Student: Which surface of the target does this nanobody cover?

Tutor: A patch made mostly of loops and helices on the RES domain-containing protein of Owenweeksia hongkongensis. Every structure and effect described here comes from computational prediction rather than measurement.

Student: The target sequence is: MKLYRITHPNHAYDISGMGAKLYGGRWNSEGKAVVYTASTISLAMLETMTHTDVEWLRKPFSLNILSIPDHLHIQKLTEDKLTSDWRNFPYSPSTVEYGDNWIDNRLTAILQVPSAVNSFESNFLLNPLHPDFYQIKVEEVKEIKFDLRLVL

The starting nanobody is: QVQLQESGGGLVQAGGSLRLSCAASERLDDNYIVGWFRQAPGREREFLAQIAFSDDKTYYAESVKDRTTISRDNAKNTVYLEMNNLNADDTGIYFCAAVDLESPPVEGGNAYWGQGTQVTVSS

The two are predicted to dock like this:
């Protein structure tokens, strides 16, 4: 299957998880490397819009298209298992703790989570510490631009 | 829901072998992955091995892969860890954990954990 990650052009092909390691996120504390991806290109664009100043959205980005072998195990967390505050900003400790534990246990390379931006779709977290991670490839990188009407 | 119980720990001489058992309170289906971990005194918990129930695919930590085997017996609802050539660095509490890929628990660090079994390697 394919997963999608939008980055600054200087970070094209980067699946080290260093961005999340440096700054933390909804599903990880600072100090824990993890790769955030979206199930669709449109979701990846929406996720980028929530975390990027409008000035920067007017510039081109890199769309990284990842290839995931079908035999890799995916751990699935559904919204009905989450506390009511899971969409909060600043991030709920419950989602951060869940992600930290998943990273450290490294029983799966891939965690499917609901998107806080669009609850009908999923984001996928990738764990660089898992032995299956080497099978995940950035298959292609394309330039992507936001429509100027979206970034007024 | 799922309860795990480790057994087979105790005192072992250096150079010896151990065989740990992780018994599940109910049959685990193909959605499960079971792993073994250990925690030495004053150290963080360390991954050792895992087995996926869907395809029996196994993974081992590099530090132990040449002397460690994980296996299962579905009739007994049990996962085993065998480790050879033990040394003092193998002393610690050994835990098994089970994750349901389709419905992981939220509590307990997204897996069901056993209470652990102590292994002590004498020199």
């Amino acid at each position: 299957m394919k997963l999608y990650r939008i980055t600054h052009p200087n970070h094209a092909y980067d699946i080290s998880g260093m961005g999340a390691k440096l700054y933390g996120g909804r599903w990880n504390s600072e100090g824990k490397a993890v790769v955030y991806t979206a199930s669709t290109i449109s979701l990846a664009m929406l996720e980028t819009m929530t975390h990027t100043d409008v000035e920067w959205l007017r510039k081109p980005f890199s769309l990284n298209i990842l290839s995931i072998p079908d035999h890799l195990h995916i751990q699935k967390l559904t919204e009905d298992k989450l506390t009511s505050d899971w969409r909060n900003f600043p991030y709920s400790p419950s989602t951060v703790e869940y992600g930290d534990n998943w990273i450290d246990n490294r029983l799966t390379a891939i965690l499917q989570v609901p998107s806080a931006v669009n609850s009908f779709e999923s984001n996928f977290l990738l764990n660089p510490l898992h032995p299956d991670f080497y099978q995940i490839k950035v298959e292609e990188v394309k330039e992507i631009k936001f429509d100027l009407r979206l970034v007024l | 829901q799922v309860q795990l119980q480790e057994s087979g720990g105790g005192l072992v001489q250096a150079g010896g072998s151990l065989r740990l058992s992780c018994a599940a309170s109910e049959r685990l289906d193909d959605n499960y992955i079971v792993g073994w971990f250990r925690q030495a005194p004053g150290r963080e918990r360390e991954f050792l091995a895992q087995i996926a129930f869907s395809d029996d695919k196994t993974y081992y930590a590099e530090s132990v892969k040449d002397r460690t085997t994980i296996s299962r017996d579905n009739a007994k609802n049990t996962v085993y860890l065998e480790m050879n050539n033990l040394n003092a660095d193998d002393t610690g509490i050994y835990f098994c954990a089970a994750v349901d890929l389709e419905s992981p628990p939220v509590e307990g660090g997204n897996a069901y954990w056993g209470q652990g079994t102590q292994v002590t390697v004498s020199s």

Numbering runs sequentially along each chain, and edits are always the binder's. What does p.Val99Ser/p.Asn110Met do in CDR3?

Tutor: It ranks far below the start, our reference. Val99 originally rests against target Gln75 and Leu107, and Asn110 against target Tyr98, Asn101 and Trp102. The variant cannot be placed reliably. Serine may sacrifice nonpolar packing, but neither edit is isolated.

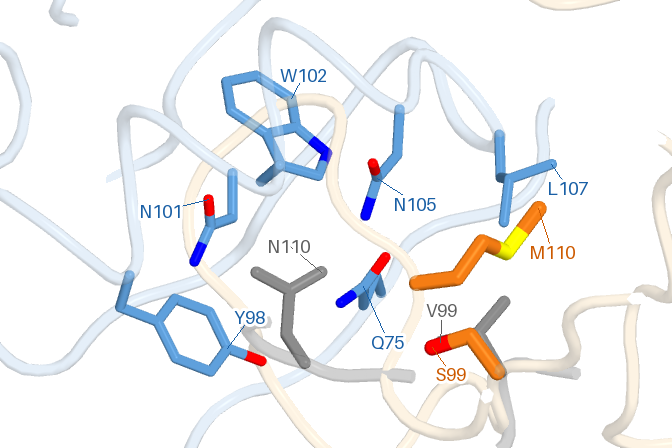
Edits p.Val99Ser/p.Asn110Met overlaid on the reference pose near target Gln75, Tyr98 and Leu107, with old side chains gray, new ones orange and target residues blue. Dashes in these pictures mark polar contacts in a single prediction; the description keeps to bonds found in a majority of the models.

Student: What about p.Pro104Lys/p.Gly109Val/p.Asn110His?

Tutor: Predicted binding is much weaker. Binder position 104 shifts from target Gln75 and Lys76 to Lys81, where like charges may repel. Val109 lacks glycine's backbone hydrogen bond to target Asn105, and binder Ser103 and Val106 lose target Lys81. His110 keeps asparagine's packing partners.

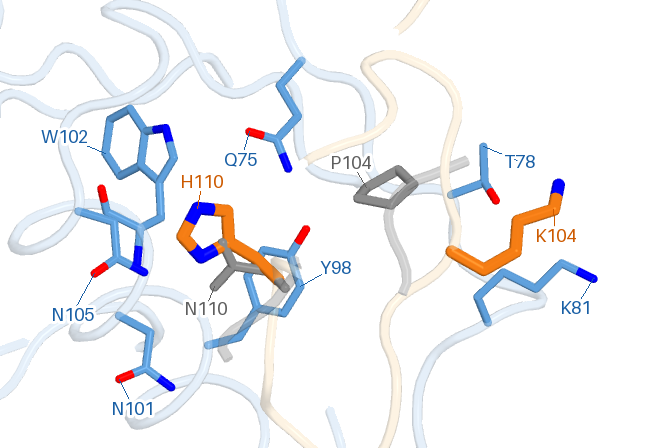
Edits p.Pro104Lys/p.Asn110His with target Lys81, Tyr98 and Trp102.

Student: And p.Gln50Ile/p.Ala52Pro/p.Leu101Asp?

Tutor: Predicted affinity decreases sharply, with no trustworthy pose. In the reference, Gln50 hydrogen-bonds to target Leu107's backbone, Ala52 grazes target His73, and Leu101 lies against target His73 and Gln75. Lost bonding, a strained CDR2 or a buried charge could each contribute.

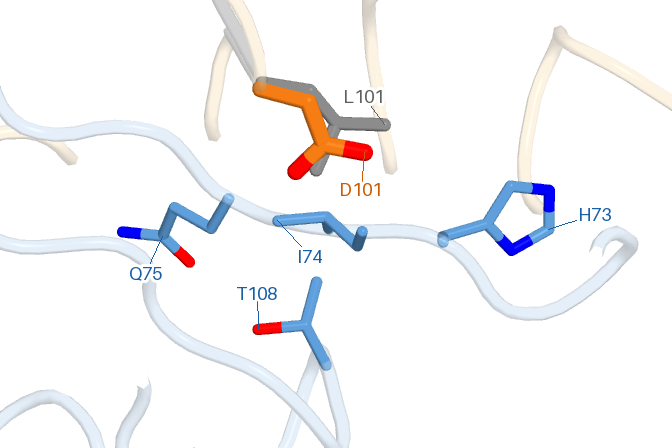
Edit p.Leu101Asp overlaid on the reference pose near target His73 and Gln75.

Student: How does p.Ala52Val/p.Glu102Pro fare?

Tutor: It ranks much lower. The original residues only brush target His73 and Lys76, respectively, and the new placement is uncertain. Proline restricts the backbone, so it might disturb neighbouring binder Leu101's backbone hydrogen bond with target Lys76.

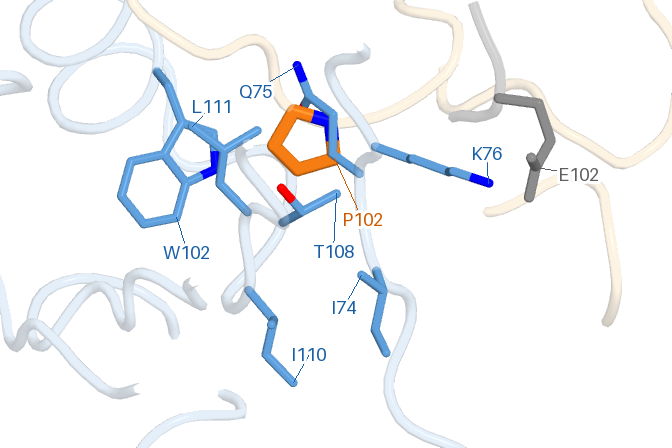
Edit p.Glu102Pro overlaid on the reference pose near target Gln75 and Lys76.

Student: What happens with p.Ser103Asp/p.Gly108Ser?

Tutor: Predicted binding is stronger, and this becomes the reference. Ser103's hydrogen bond to target Lys81 becomes a salt bridge from Asp103, and binder Asp55 gains a hydrogen bond to target His73. Position 108 makes no consistent contact either way, so charge pairing is the likelier explanation, though unproven.

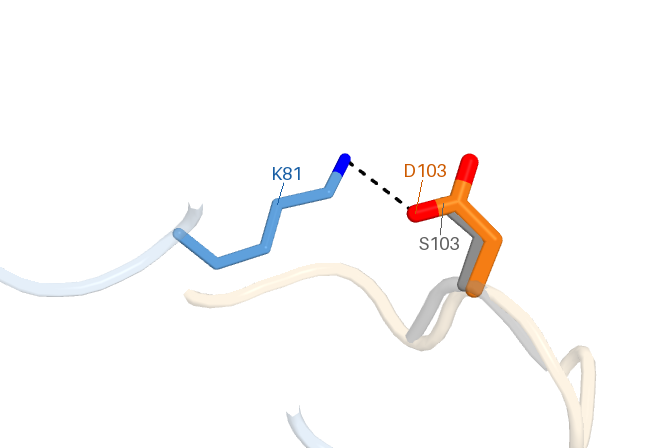
Edit p.Ser103Asp with target Lys81.

Student: And p.Tyr59Ile/p.Val106Ala/p.Asn110Thr?

Tutor: This round ranks lower. In CDR2, Tyr59 covers target His130, Pro131 and Asp132, hydrogen-bonding to the last, whereas isoleucine reaches only Pro131. Ala106 still meets target Lys81, and Thr110 target Tyr98 and Trp102. Reduced coverage at 59 may be the cost.

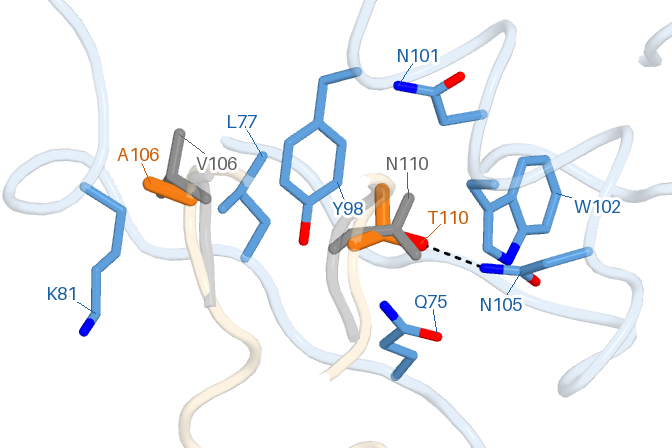
Edits p.Val106Ala/p.Asn110Thr with target Lys81, Tyr98 and Trp102.

Student: What of p.Asn31Arg/p.Ala52Ser/p.Val106Thr?

Tutor: Predicted affinity decreases. Position 31 in CDR1 has no lasting contact before or after. Ser52 adds a hydrogen bond to target His73, but binder Asp55 loses its own, and binder Asn110 loses one to target Asn105. Thr106, like valine, contacts target Lys81. One new hydrogen bond need not mean a net gain.

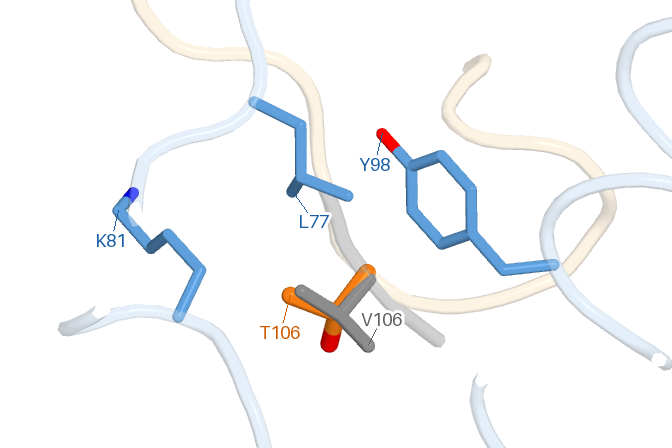
Edit p.Val106Thr with target Leu77, Lys81 and Tyr98.

Student: How about p.Lys57Leu/p.Pro104Thr?

Tutor: It ranks higher, and both edits carry forward. Where proline simply lies against target Gln75 and Lys76, threonine hydrogen-bonds to Gln75 and the Lys76 backbone. Binder Asn110 also gains a backbone bond to target Gln75. These gains may outweigh two hydrogen bonds lost elsewhere and Lys57's salt bridge to target Asp132, which leucine does not replace.

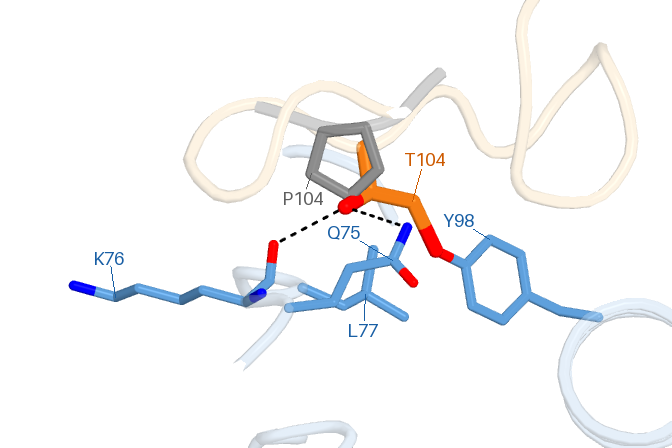
Edit p.Pro104Thr with target Gln75, Lys76 and Tyr98.

Student: What does p.Tyr59Met/p.Leu101Ile/p.Asn110Met do?

Tutor: Predicted affinity increases, giving a new reference. Met110 keeps target Tyr98 and Trp102 and adds Asn101 and Leu111, suggesting that a flexible nonpolar chain suits this largely hydrophobic spot. Met59 preserves tyrosine's coverage without its hydrogen bond. Ile101 loses target His73 but retains Gln75 and the backbone bond with Lys76. No edit earns sole credit, although Met110's presence here casts suspicion on Ser99 in the first round.

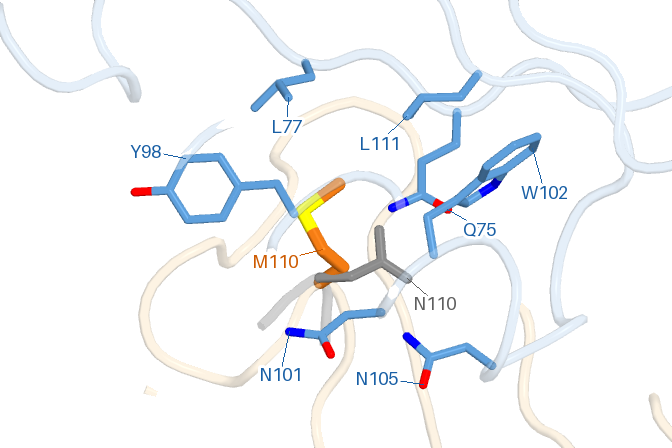
Edit p.Asn110Met with target Tyr98, Asn101, Trp102 and Leu111.

Student: And p.Gln50Gly/p.Thr104Trp/p.Gly109Ala?

Tutor: Predicted binding is far weaker, and no reliable pose emerges. Gln50 now only skims the target, but Thr104 supplies two hydrogen bonds and Gly109's backbone bonds to target Asn105. Tryptophan lacks threonine's hydroxyl, and added bulk at either CDR3 position might distort the loop.

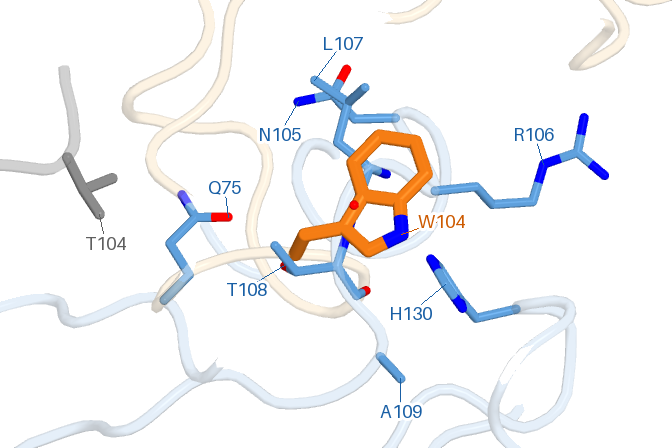
Edit p.Thr104Trp overlaid on the reference pose with target Gln75, Asn105 and Leu107.

Student: What comes of p.Gly35Arg/p.Thr104Asp?

Tutor: A much lower rank, without a dependable placement. Gly35 in CDR1 just reaches target Leu107, so arginine may not fit. Aspartate's side chain also cannot donate hydrogen bonds as threonine's can.

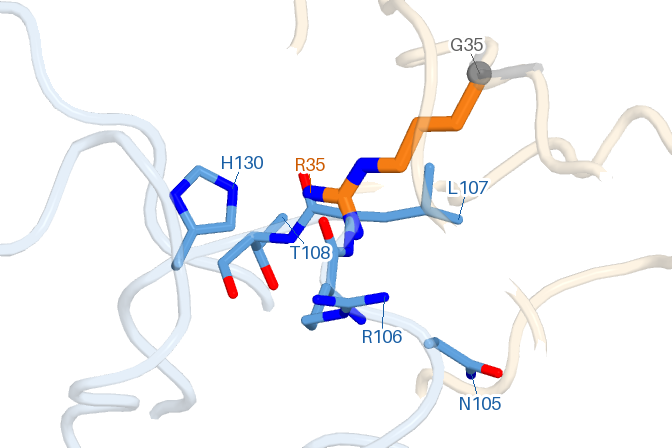
Edit p.Gly35Arg overlaid on the reference pose near target Arg106 and Leu107.

Student: And p.Asp103Ala/p.Ala111Val?

Tutor: Predicted affinity decreases greatly. Alanine cannot keep Asp103's salt bridge with target Lys81, and valine adds bulk where Ala111 grazes target Asn105 and Leu107. Either could matter, and the new contacts are uncertain.

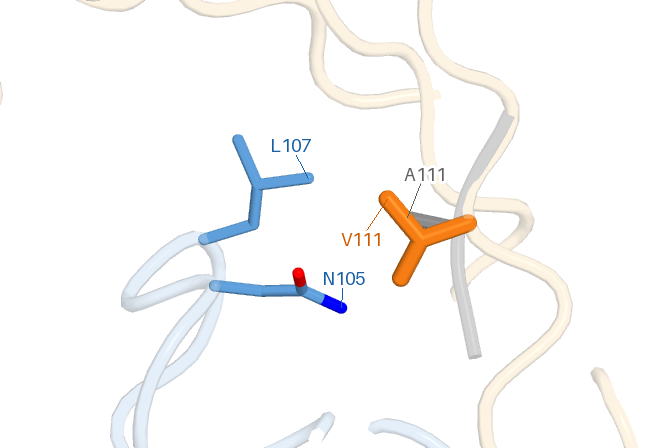
Edit p.Ala111Val overlaid on the reference pose near target Asn105 and Leu107.

Student: How does p.Ile101Leu/p.Thr104Pro compare?

Tutor: Restoring these starting residues ranks lower. Leu101 regains target His73, but Pro104 offers only packing in place of the hydrogen bonds to target Gln75 and Lys76. That supports threonine's value without isolating it.

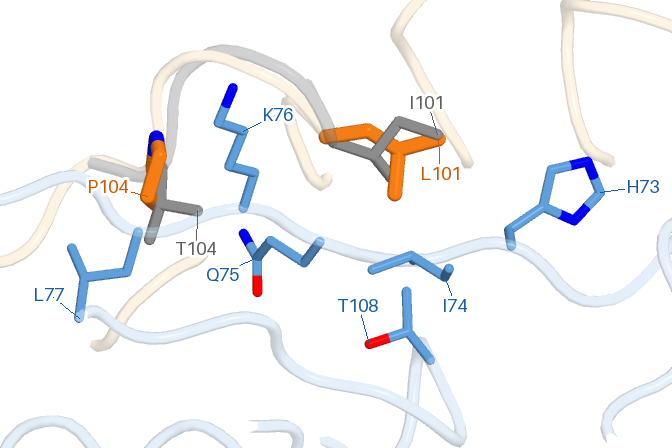
Edits p.Ile101Leu/p.Thr104Pro with target His73, Gln75 and Lys76.

Student: What about p.Ile33Gln/p.Glu102Tyr?

Tutor: Much weaker binding is predicted. In the reference, Ile33 in CDR1 leans on target His73, and Glu102 forms a salt bridge with target Lys76. With no credible new pose, lost nonpolar packing and charge pairing are only plausible causes.

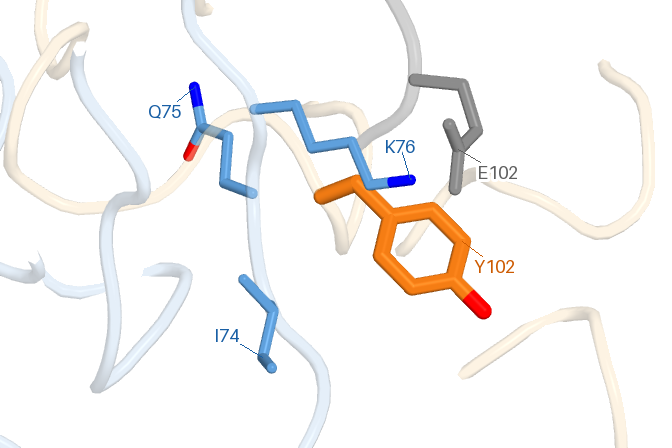
Edit p.Glu102Tyr overlaid on the reference pose near target Gln75 and Lys76.

Student: And p.Val34Leu/p.Ala52Leu/p.Ile101Val?

Tutor: This variant ranks lower. Position 34 loses a faint contact with target Leu107, while 52 and 101 keep their partners. Binder Trp113 loses a hydrogen bond to target Asn105, but binder Gln50 gains one to target Leu107's backbone. The contacts do not clearly explain the drop.

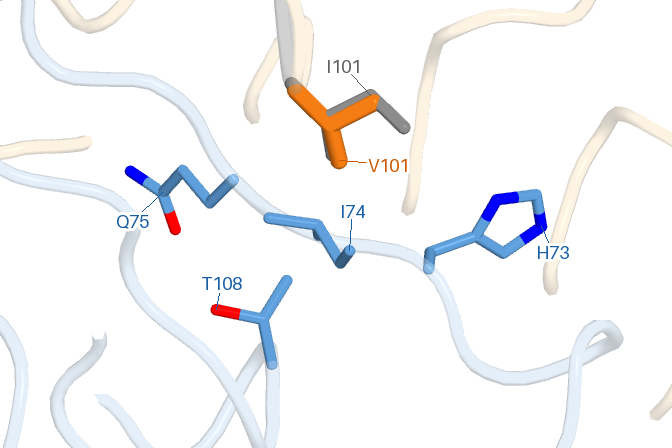
Edit p.Ile101Val with target His73, Ile74 and Gln75.

Student: Which design ranks highest overall?

Tutor: The one carrying p.Lys57Leu/p.Tyr59Met/p.Leu101Ile/p.Ser103Asp/p.Pro104Thr/p.Gly108Ser/p.Asn110Met. It ranks far above the start, with a confidently predicted interface.

Its sequence is: QVQLQESGGGLVQAGGSLRLSCAASERLDDNYIVGWFRQAPGREREFLAQIAFSDDLTMYAESVKDRTTISRDNAKNTVYLEMNNLNADDTGIYFCAAVDIEDTPVESGMAYWGQGTQVTVSS

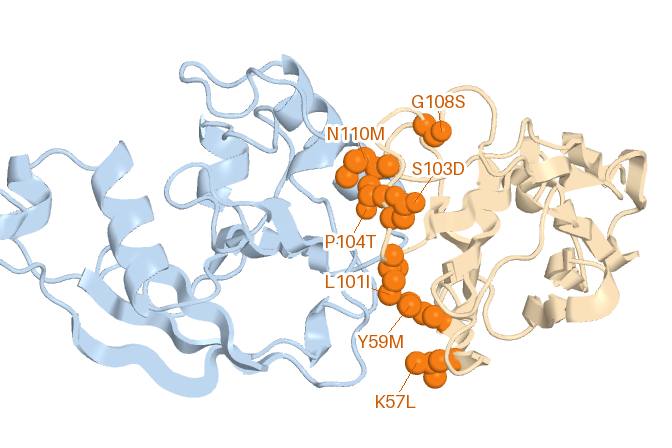
The whole final complex, with the target pale blue, the binder pale orange and side chains that differ from the start as orange spheres.

Student: So what does this target want from a binder?

Tutor: The predictions favor an interface led by CDR3. They point to acidic residues at binder 102 and 103 facing target Lys76 and Lys81, a small hydrogen-bond donor at 104, and methionine at 110 against target Tyr98, Trp102 and Leu111. Nonpolar binder Val99 and Ile101 cover target Gln75, with Ile101's backbone bonded to target Lys76. Around these, binder Ile33 and Ala52 meet target His73, binder Met59 spans target His130 to Asp132, and framework Phe37 and Trp113 contact target Asn105.

Since all edits come in groups, the warnings are tentative. The predictions disfavor removing those acids, replacing Thr104, shortening binder residue 59, making 33, 99 or 101 polar, and enlarging the small binder residues at 35, 52, 109 and 111.